Target, a nucleotidyltransferase domain-containing protein from Cohnella: MGIEKVPQEIRDKLQKLFNEYGLNEGYLYVDLSSGDVELRTNKASPEDLRLAKIIAGIYAERDPENIEKIVLFGSRARGDSGASSDFDILILVQEDSKDIRSNIRAGRRHSSKFPIVDLDLIICTDEDFKKSKIYESVLKEGILLYQRGN

Starting design, a 74-residue minibinder: SNKKNIITVIDGDRVTRKEFDTEDELFDELSRVIKDSIRKRRNYTVYLEFADGVAWRLELEIFGNVLLIFIKKL

A model of the two together, with the target as the first chain:
């Protein structure tokens, strides 16, 4: 079983991340059935991160007591996007309803500072997120843009 | 003179902190913590502080059959 090998391989990958690559951030994706460990680094461009953080700030203000996290995922988070690629944004909320979603989505229309980009916005609870088709991809490649209380 | 290698594990409100003279001992404890996270399916935040002053934050998150470890050098 790969579980006994996982801690040793993790140490090797961590040393590689900091010592060989000289990077300050990254993540490990560990497949618990095989014990395979994959080191990943954030490849989003500085401009995409800047735009994504502006978007997240605008949305966070729409429902500040209810929005828990805002995450960039997809090709912009991976750094393999083209110029016309969507910004894929996930907003995790405590409560979800048609009225809540409508209010949050209105942030784009009500802010003159909203970037001119193609946007794919998903709003859901953490429970629904964990059951969604984007769950593993967000965990694997997602970049936290906003967290309530931070 | 107290350059220790320190691991701090945060599990909700529970915080444990251990010190070790060597990096090998520190990584042995990290290994134990990772195995414990997998076995119990609990998400931990782990801080490693090395004797040379470097510090890392690891966030362990279990999702289905996957463990994600988000790593930041502090």
């Amino acid at each position: 079983m790969g579980i006994e090998k996982v801690p040793q391989e993790i140490r090797d990958k961590l040393q590689k991340l900091f010592n060989e690559y000289g990077l300050n951030e990254g993540y490990l994706y560990v497949d618990l059935s095989s014990g395979d460990v994959e080191l990943r680094t954030n490849k989003a461009s500085p401009e995409d991160l800047r735009l994504a953080k502006i978007i997240a700030g605008i949305y966070a203000e729409r429902d500040p007591e209810n929005i828990e996290k805002i995450v960039l995922f997809g090709s912009r988070a991976r750094g393999d996007s083209g110029a016309s690629s969507d910004f894929d944004i996930l907003i995790l909320v405590q409560e979800d309803s048609k009225d809540i979603r409508s209010n949050i989505r209105a942030g784009r229309r009500h802010s003159s500072k909203f970037p001119i980009v193609d946007l794919d916005l998903i709003i859901c609870t953490d429970e629904d997120f964990k059951k969604s088709k984007i769950y593993e991809s967000v965990l694997k490649e997602g970049i936290l843009l906003y967290q309530r209380g931070n | 003179s107290n350059k220790k290698n320190i691991i701090t594990v945060i599990d909700g409100d529970r915080v444990t902190r251990k010190e070790f003279d060597t990096e090998d001992e520190l990584f042995d404890e990290l290994s134990r913590v990772i195995k414990d996270s997998i076995r119990k399916r609990r998400n931990y935040t782990v801080y490693l502080e090395f004797a040379d002053g470097v510090a890392w934050r690891l966030e362990l998150e279990i999702f289905g059959n996957v463990l994600l470890i988000f790593i930041k050098k502090l």

The target site combined a helical surface, bearing I3, P7, I10, R11, L14 and F18, with a strand running from E25 to D31. The binder's fifth strand paired with this strand, its L67, I69 and I71 forming backbone hydrogen bonds to target V30, L28 and G26. The binder's first helix lay against the helical surface, while W56, on its fourth strand, covered target L14 and F18. All structures and binding outcomes here were predicted, with no experimental measurements behind them. Each mutant was made from, and compared with, the best design so far, called the baseline.

## Mutant 1

The binder changes were S to A at position 31, R to K at 42, W to Y at 56 and L to F at 68. The takeaway was that predicted binding held roughly steady. On the binder's helix, A31 contacted target R11 where serine had met P7. Binder Y56 kept target F18 but lost L14, F68 rested on target Y27 and Y29 as leucine had, and loop position 42 still made no stable contact. The starting design remained the baseline.

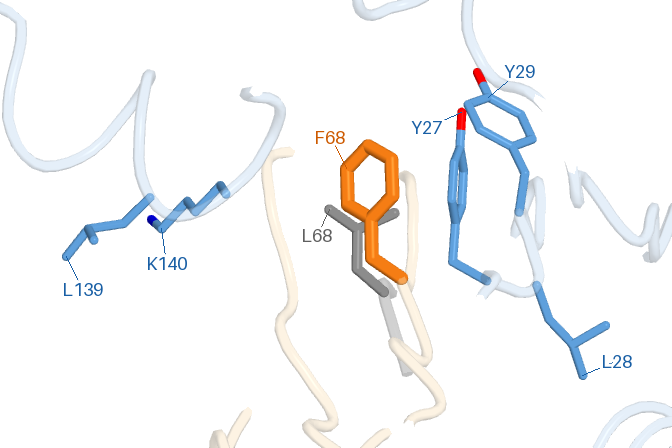
L to F at binder position 68, with the old side chain gray, the new one orange and target residues, including Y27 and Y29, blue. In every panel, a dashed line is a polar contact in that particular model; some don't hold up in repeat predictions, and the text doesn't count them.

## Mutant 2

In the presence of I to V at position 71, predicted binding appeared enhanced. This strand residue kept its backbone hydrogen bond to target G26 and its contacts with L14 and F18, while exchanging L17 and L28 for packing against G26. Valine retains the branching that suits a strand but is one carbon smaller, which may have let the paired strands settle together more easily. This mutant became the baseline.

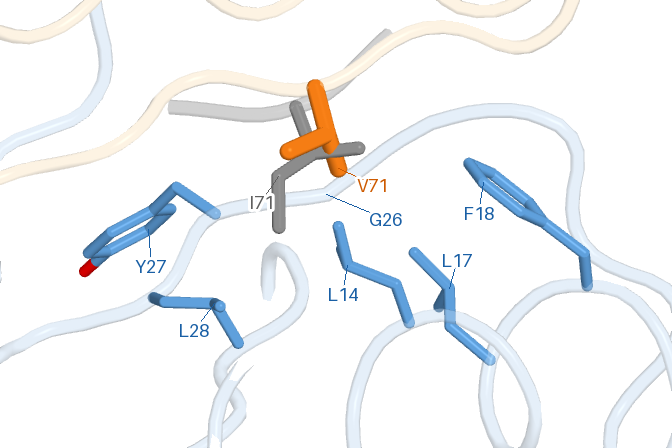
I to V at binder position 71, among target L14, L17, F18, G26 and L28.

## Mutant 3

F to P at position 27 with V to A at 66, set against the baseline, gave a near tie in predicted binding. Binder P27 only grazed target R11, and A66 kept target Y29 but lost L139. Salt bridges to target R11 and E4 disappeared, while binder L26 engaged target R11 and F18. Proline tends to disturb helices, so these new contacts may have offset a cost. Neither change was kept.

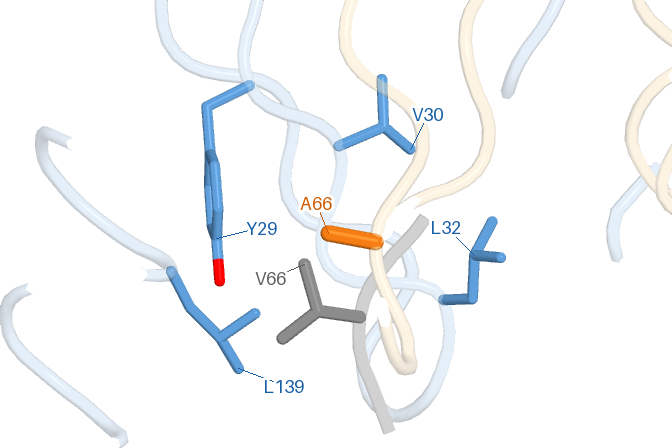
V to A at binder position 66, near target Y29, V30, L32 and L139.

## Mutant 4

For F to Y at position 27, K to A at 35, V to I at 71 and K to G at 73, predicted binding deteriorated. Binder Y27 added contacts with target Q15 and F18, but A35 lost the salt bridge to target E4. Binder G73 kept its backbone bond to target N24 with no side chain left to cover F18. That loss and the reversal of the favorable change at 71 were plausible causes, though neither was tested alone here. The baseline stood.

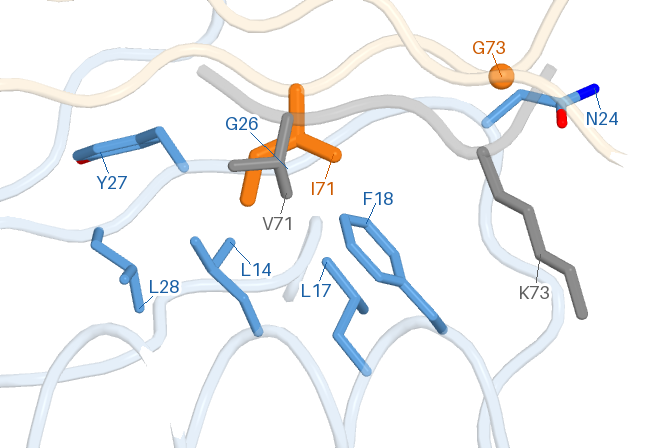
V to I at binder position 71 and K to G at 73, with target L14, F18, N24 and G26.

## Mutant 5

With S to K at position 31, L to N at 67, L to I at 68 and K to L at 72, modelled binding appeared greatly diminished. The binder could not be placed reliably, leaving its new contacts unknown. Binder L67 had rested on target V30 and L32, a nonpolar patch likely to suit asparagine poorly, and lysine at 31 might have been repelled by target R11. All four changes were dropped.

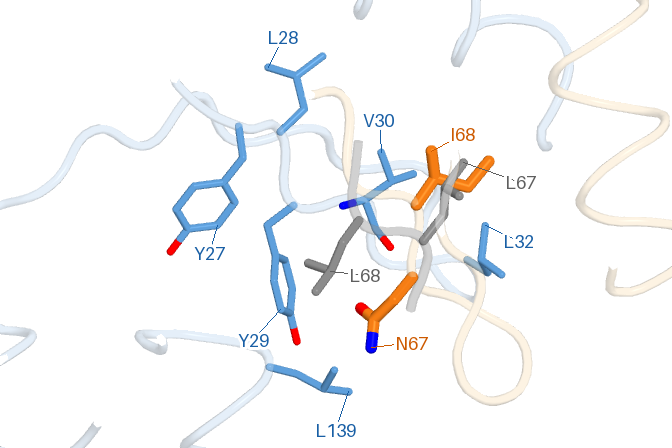
L to N at binder position 67 and L to I at 68, overlaid on the baseline pose beside target Y27, Y29, V30 and L32.

## Mutant 6

This mutant combined E to Y at position 23, I to F at 38, L to E at 58 and K to L at 72. The predicted advantage lay heavily with the baseline, which was retained. No dependable arrangement of the complex emerged. Binder L58 had contacted target L14, and I38 had fitted against target I3 and L32. Burying a charge at the first spot or crowding the second could have explained the result.

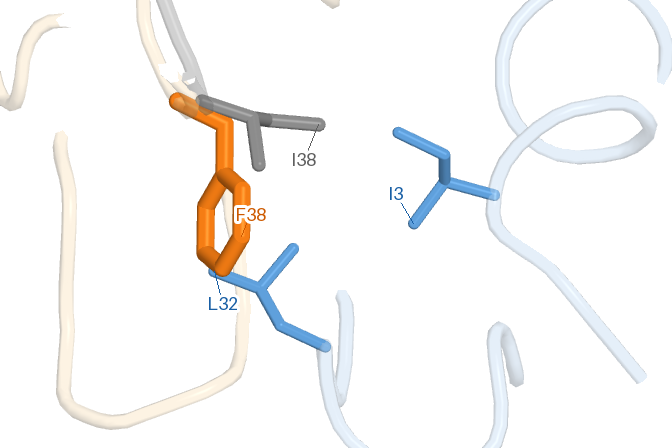
I to F at binder position 38, overlaid on the baseline pose beside target I3 and L32.

## Mutant 7

The takeaway for S to D at position 31, V to D at 66, L to N at 68 and K to R at 73 was that predicted binding improved. The binder shifted, and its D31 kept contact with target P7 while forming a salt bridge to R11, which lost its bridge to binder D24. Binder R73 added hydrogen bonds to target N24 and the F18 backbone. These gains may have outweighed two apparent costs: binder N68 lost target Y27, and binder D66 sat near the like charge of the target's own D31. All four changes entered the baseline.

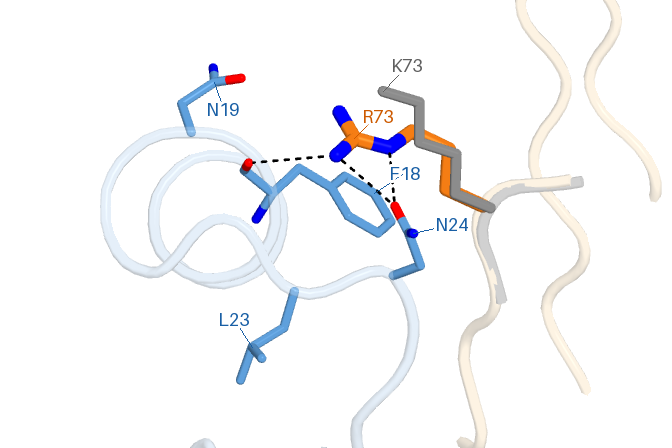
K to R at binder position 73, near target F18, N19, L23 and N24, with the old binder overlaid on the new pose.

## Mutant 8

In the presence of D to G at position 31, computed binding appeared diminished. Glycine scarcely reached target P7 and could not form the salt bridge to R11, which paired with binder D24 again. Binder I34 also lost target P7, and I69 no longer packed against target L28. Removing the side chain probably cost both packing and helix stability, since glycine favors a flexible backbone. Aspartate was retained.

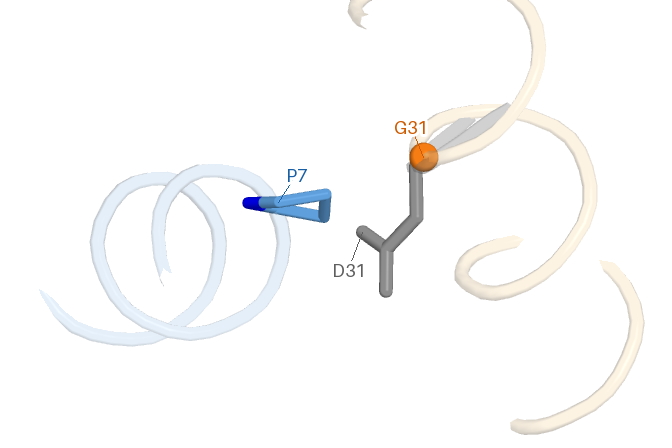
D to G at binder position 31, beside target P7, with the old binder overlaid on the new pose.

## Mutant 9

I to Y at position 69 versus the baseline gave a large predicted advantage to the baseline. The mutant had no convincing bound position. Isoleucine had sat in the middle of the paired strand, touching target I10 and L28 and hydrogen bonding to the L28 backbone. This nonpolar space probably could not accommodate a rigid ring tipped with a hydroxyl group. The change was discarded.

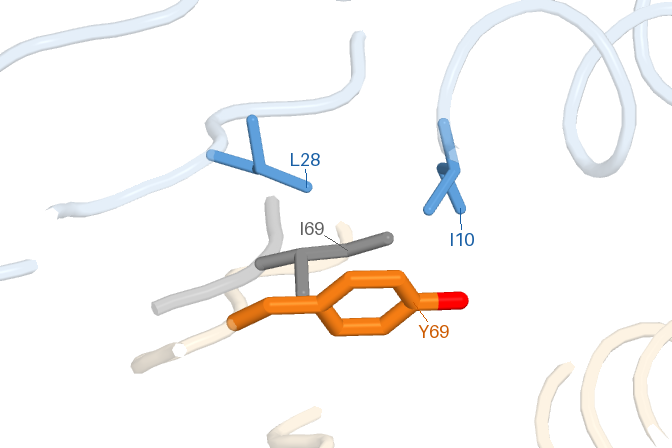
I to Y at binder position 69, with target I10 and L28.

## Mutant 10

For D to A at position 31 and I to M at 69, predicted binding held about steady. Binder M69 preserved the contacts with target I10 and L28, suggesting that a flexible nonpolar chain could fit where tyrosine had not. Binder A31 lost the salt bridge but, unlike glycine, stayed against target P7. Binder D24 paired with target R11 and L58 met target L14, perhaps in compensation. The baseline was unchanged.

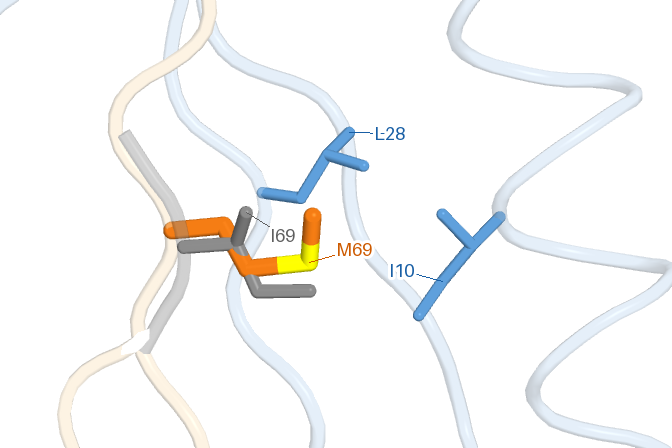
I to M at binder position 69, with target I10 and L28.

## Mutant 11

With K to E at position 35, F to L at 63, N to M at 65 and L to Y at 67, predicted binding appeared sharply diminished. The binder shifted, although M65 and Y67 kept their backbone bonds to target L32 and V30. Binder E35 lost the salt bridge to target E4 and most contact with P7, while L63 made no lasting contact. Repulsion from E4 or extra bulk at 67 may have contributed. None of the changes was kept.

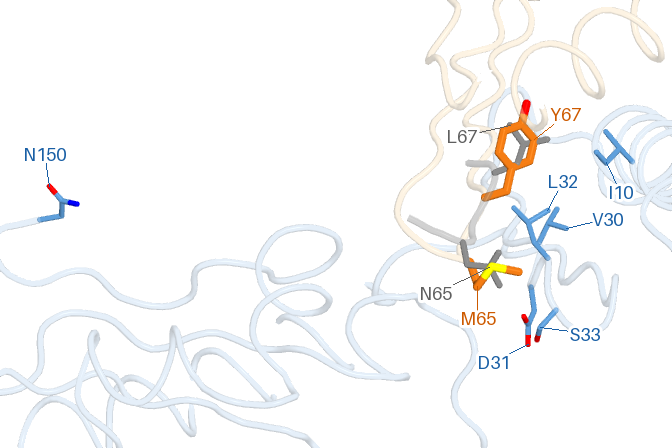
N to M at binder position 65 and L to Y at 67, near target I10, V30, L32 and S33.

## Mutant 12

W to F at position 56 left the baseline far ahead in predicted binding. The smaller ring retained target F18 but lost L14, and binder V71 and K72 stopped packing against target G26 and E25. Tryptophan's breadth may have helped seat the neighboring strand. However, tyrosine had also lost L14 in mutant 1 with no net penalty, so the cost of a smaller ring seemed to depend on the surrounding sequence. Tryptophan stayed.

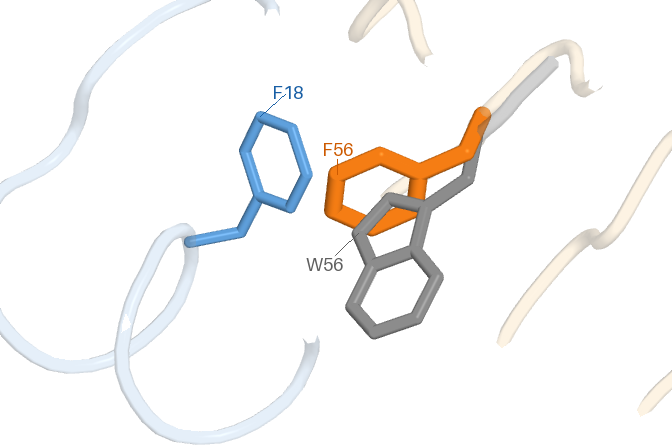
W to F at binder position 56, beside target F18, with the old binder overlaid on the new pose.

## Mutant 13

The result for D to Y at position 31 was that predicted binding deteriorated severely. Tyrosine touched target P7 and hydrogen bonded to its backbone, leaving target R11 to binder E23 and D24. Binder I34 lost target P7 and I10, and K35 also lost P7. The bulky ring may have propped the helix away from the target, and it was not carried forward.

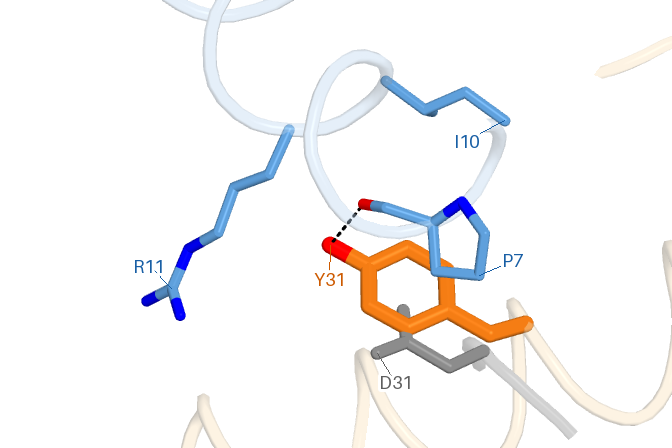
D to Y at binder position 31, with target P7, I10 and R11.

## Mutant 14

In the presence of K to M at position 35 and I to R at 38, modelled binding appeared much weaker. No reliable complex was obtained. Methionine could not preserve lysine's salt bridge to target E4, and arginine put a long, charged chain where isoleucine had met target I3 and L32. That mismatch with a nonpolar patch was a plausible cause, but the two changes were not separated. The baseline stood.

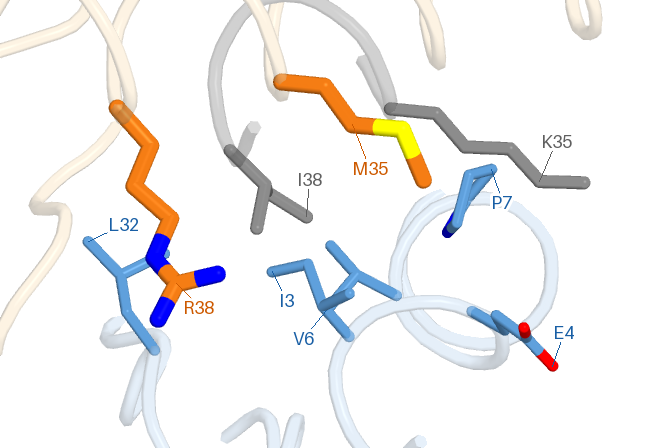
K to M at binder position 35 and I to R at 38, near target I3, E4, P7 and L32.

## Mutant 15

F to M at position 27 with K to M at 35, compared with the baseline, gave the predicted advantage to the mutant. Binder M27 stayed against target R11 and added a backbone hydrogen bond to it, while binder D28 gained a salt bridge to the same arginine. Binder M35 gave up target E4 and lay against I3 and P7. These gains apparently outweighed packing lost by binder I34, I38 and V71. Both changes were adopted, and their success pointed to arginine at 38 as the likelier problem in mutant 14.

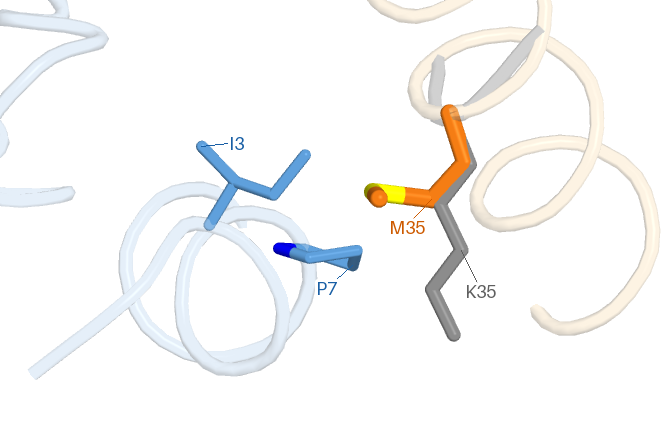
K to M at binder position 35, beside target I3 and P7, with the old binder overlaid on the new pose.

## Mutant 16

For I to V at position 38, D to F at 66, L to M at 67 and R to E at 73, predicted binding deteriorated. Binder V38 and M67 kept their predecessors' contacts, and F66 replaced a like-charge pairing with packing against target D31, E136 and K140. However, binder E73 lost arginine's extra hydrogen bond to target N24, W56 lost target L14, and V71 no longer packed against target G26. Those losses may have dominated. The changes were dropped.

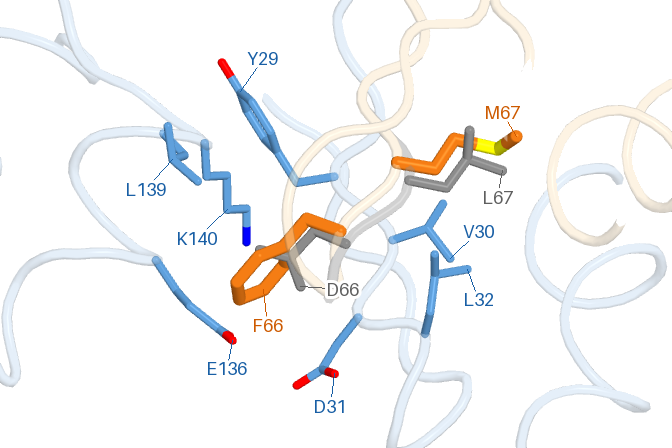
D to F at binder position 66 and L to M at 67, near target V30, D31, L32, E136 and K140.

## Mutant 17

With D to A at position 31 and N to F at 68, computed binding appeared greatly diminished. The binder shifted, and its F68 gained target Y27. Binder A31 lost the salt bridge to target R11, M27 lost its backbone bond to that residue, and W56 lost target L14. Both new residues had been tolerated together in mutant 1, so the penalty seemed specific to this baseline, and the contacts explained it only in part. Neither change was kept.

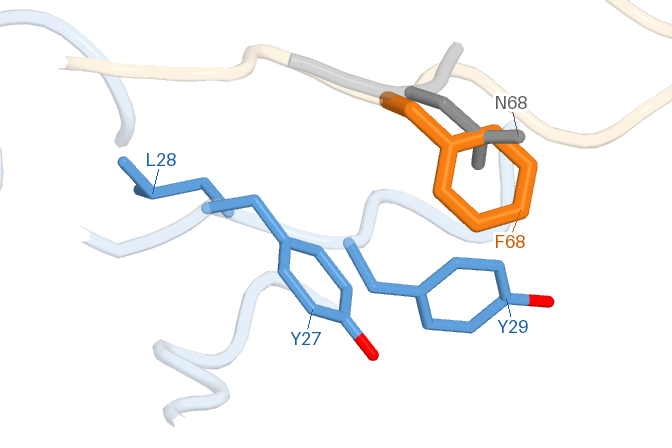
N to F at binder position 68, beside target Y27, L28 and Y29, with the old binder overlaid on the new pose.

## Overall result

The best design was mutant 15: SNKKNIITVIDGDRVTRKEFDTEDELMDELDRVIMDSIRKRRNYTVYLEFADGVAWRLELEIFGNDLNIFVKRL

Its predicted binding was far better than that of the starting design, and its interface was modelled with confidence. It carried F to M at position 27, S to D at 31, K to M at 35, V to D at 66, L to N at 68, I to V at 71 and K to R at 73.

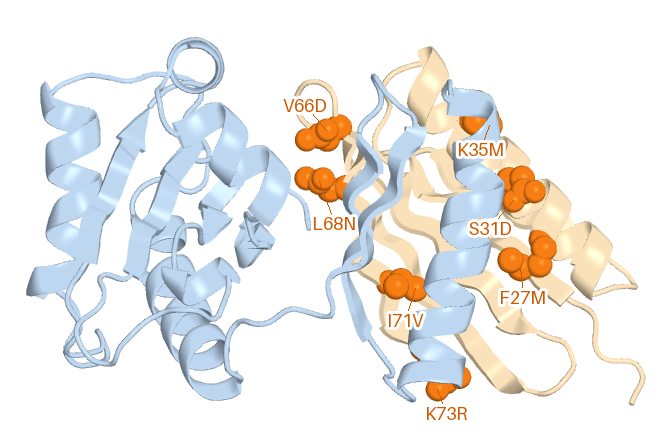
The final complex, with the target pale blue, the binder pale orange and side chains that differ from the start as orange spheres.

The predictions favored a binder strand hydrogen bonded along the target backbone from N24 to L32, with moderately sized nonpolar side chains: leucine at 67, isoleucine or possibly methionine at 69, and valine over isoleucine at 71. Tryptophan at binder position 56 spanned target L14 and F18. Arginine at 73, though never tested alone, offered extra hydrogen bonding at the strand's end. Binder positions 66 and 68 accepted more varied chemistry, depending on context.

On the binder's helix, the favored combination placed D28 and D31 against target R11, methionine at 27, and nonpolar I34, M35 and I38 against target I10, I3, P7 and L32. The predictions disfavored glycine or tyrosine at binder position 31, tyrosine at 69 and phenylalanine at 56. On the less direct evidence of combined changes, they also argued against polar or charged side chains at binder positions 38, 58 and 67, which faced nonpolar parts of the target.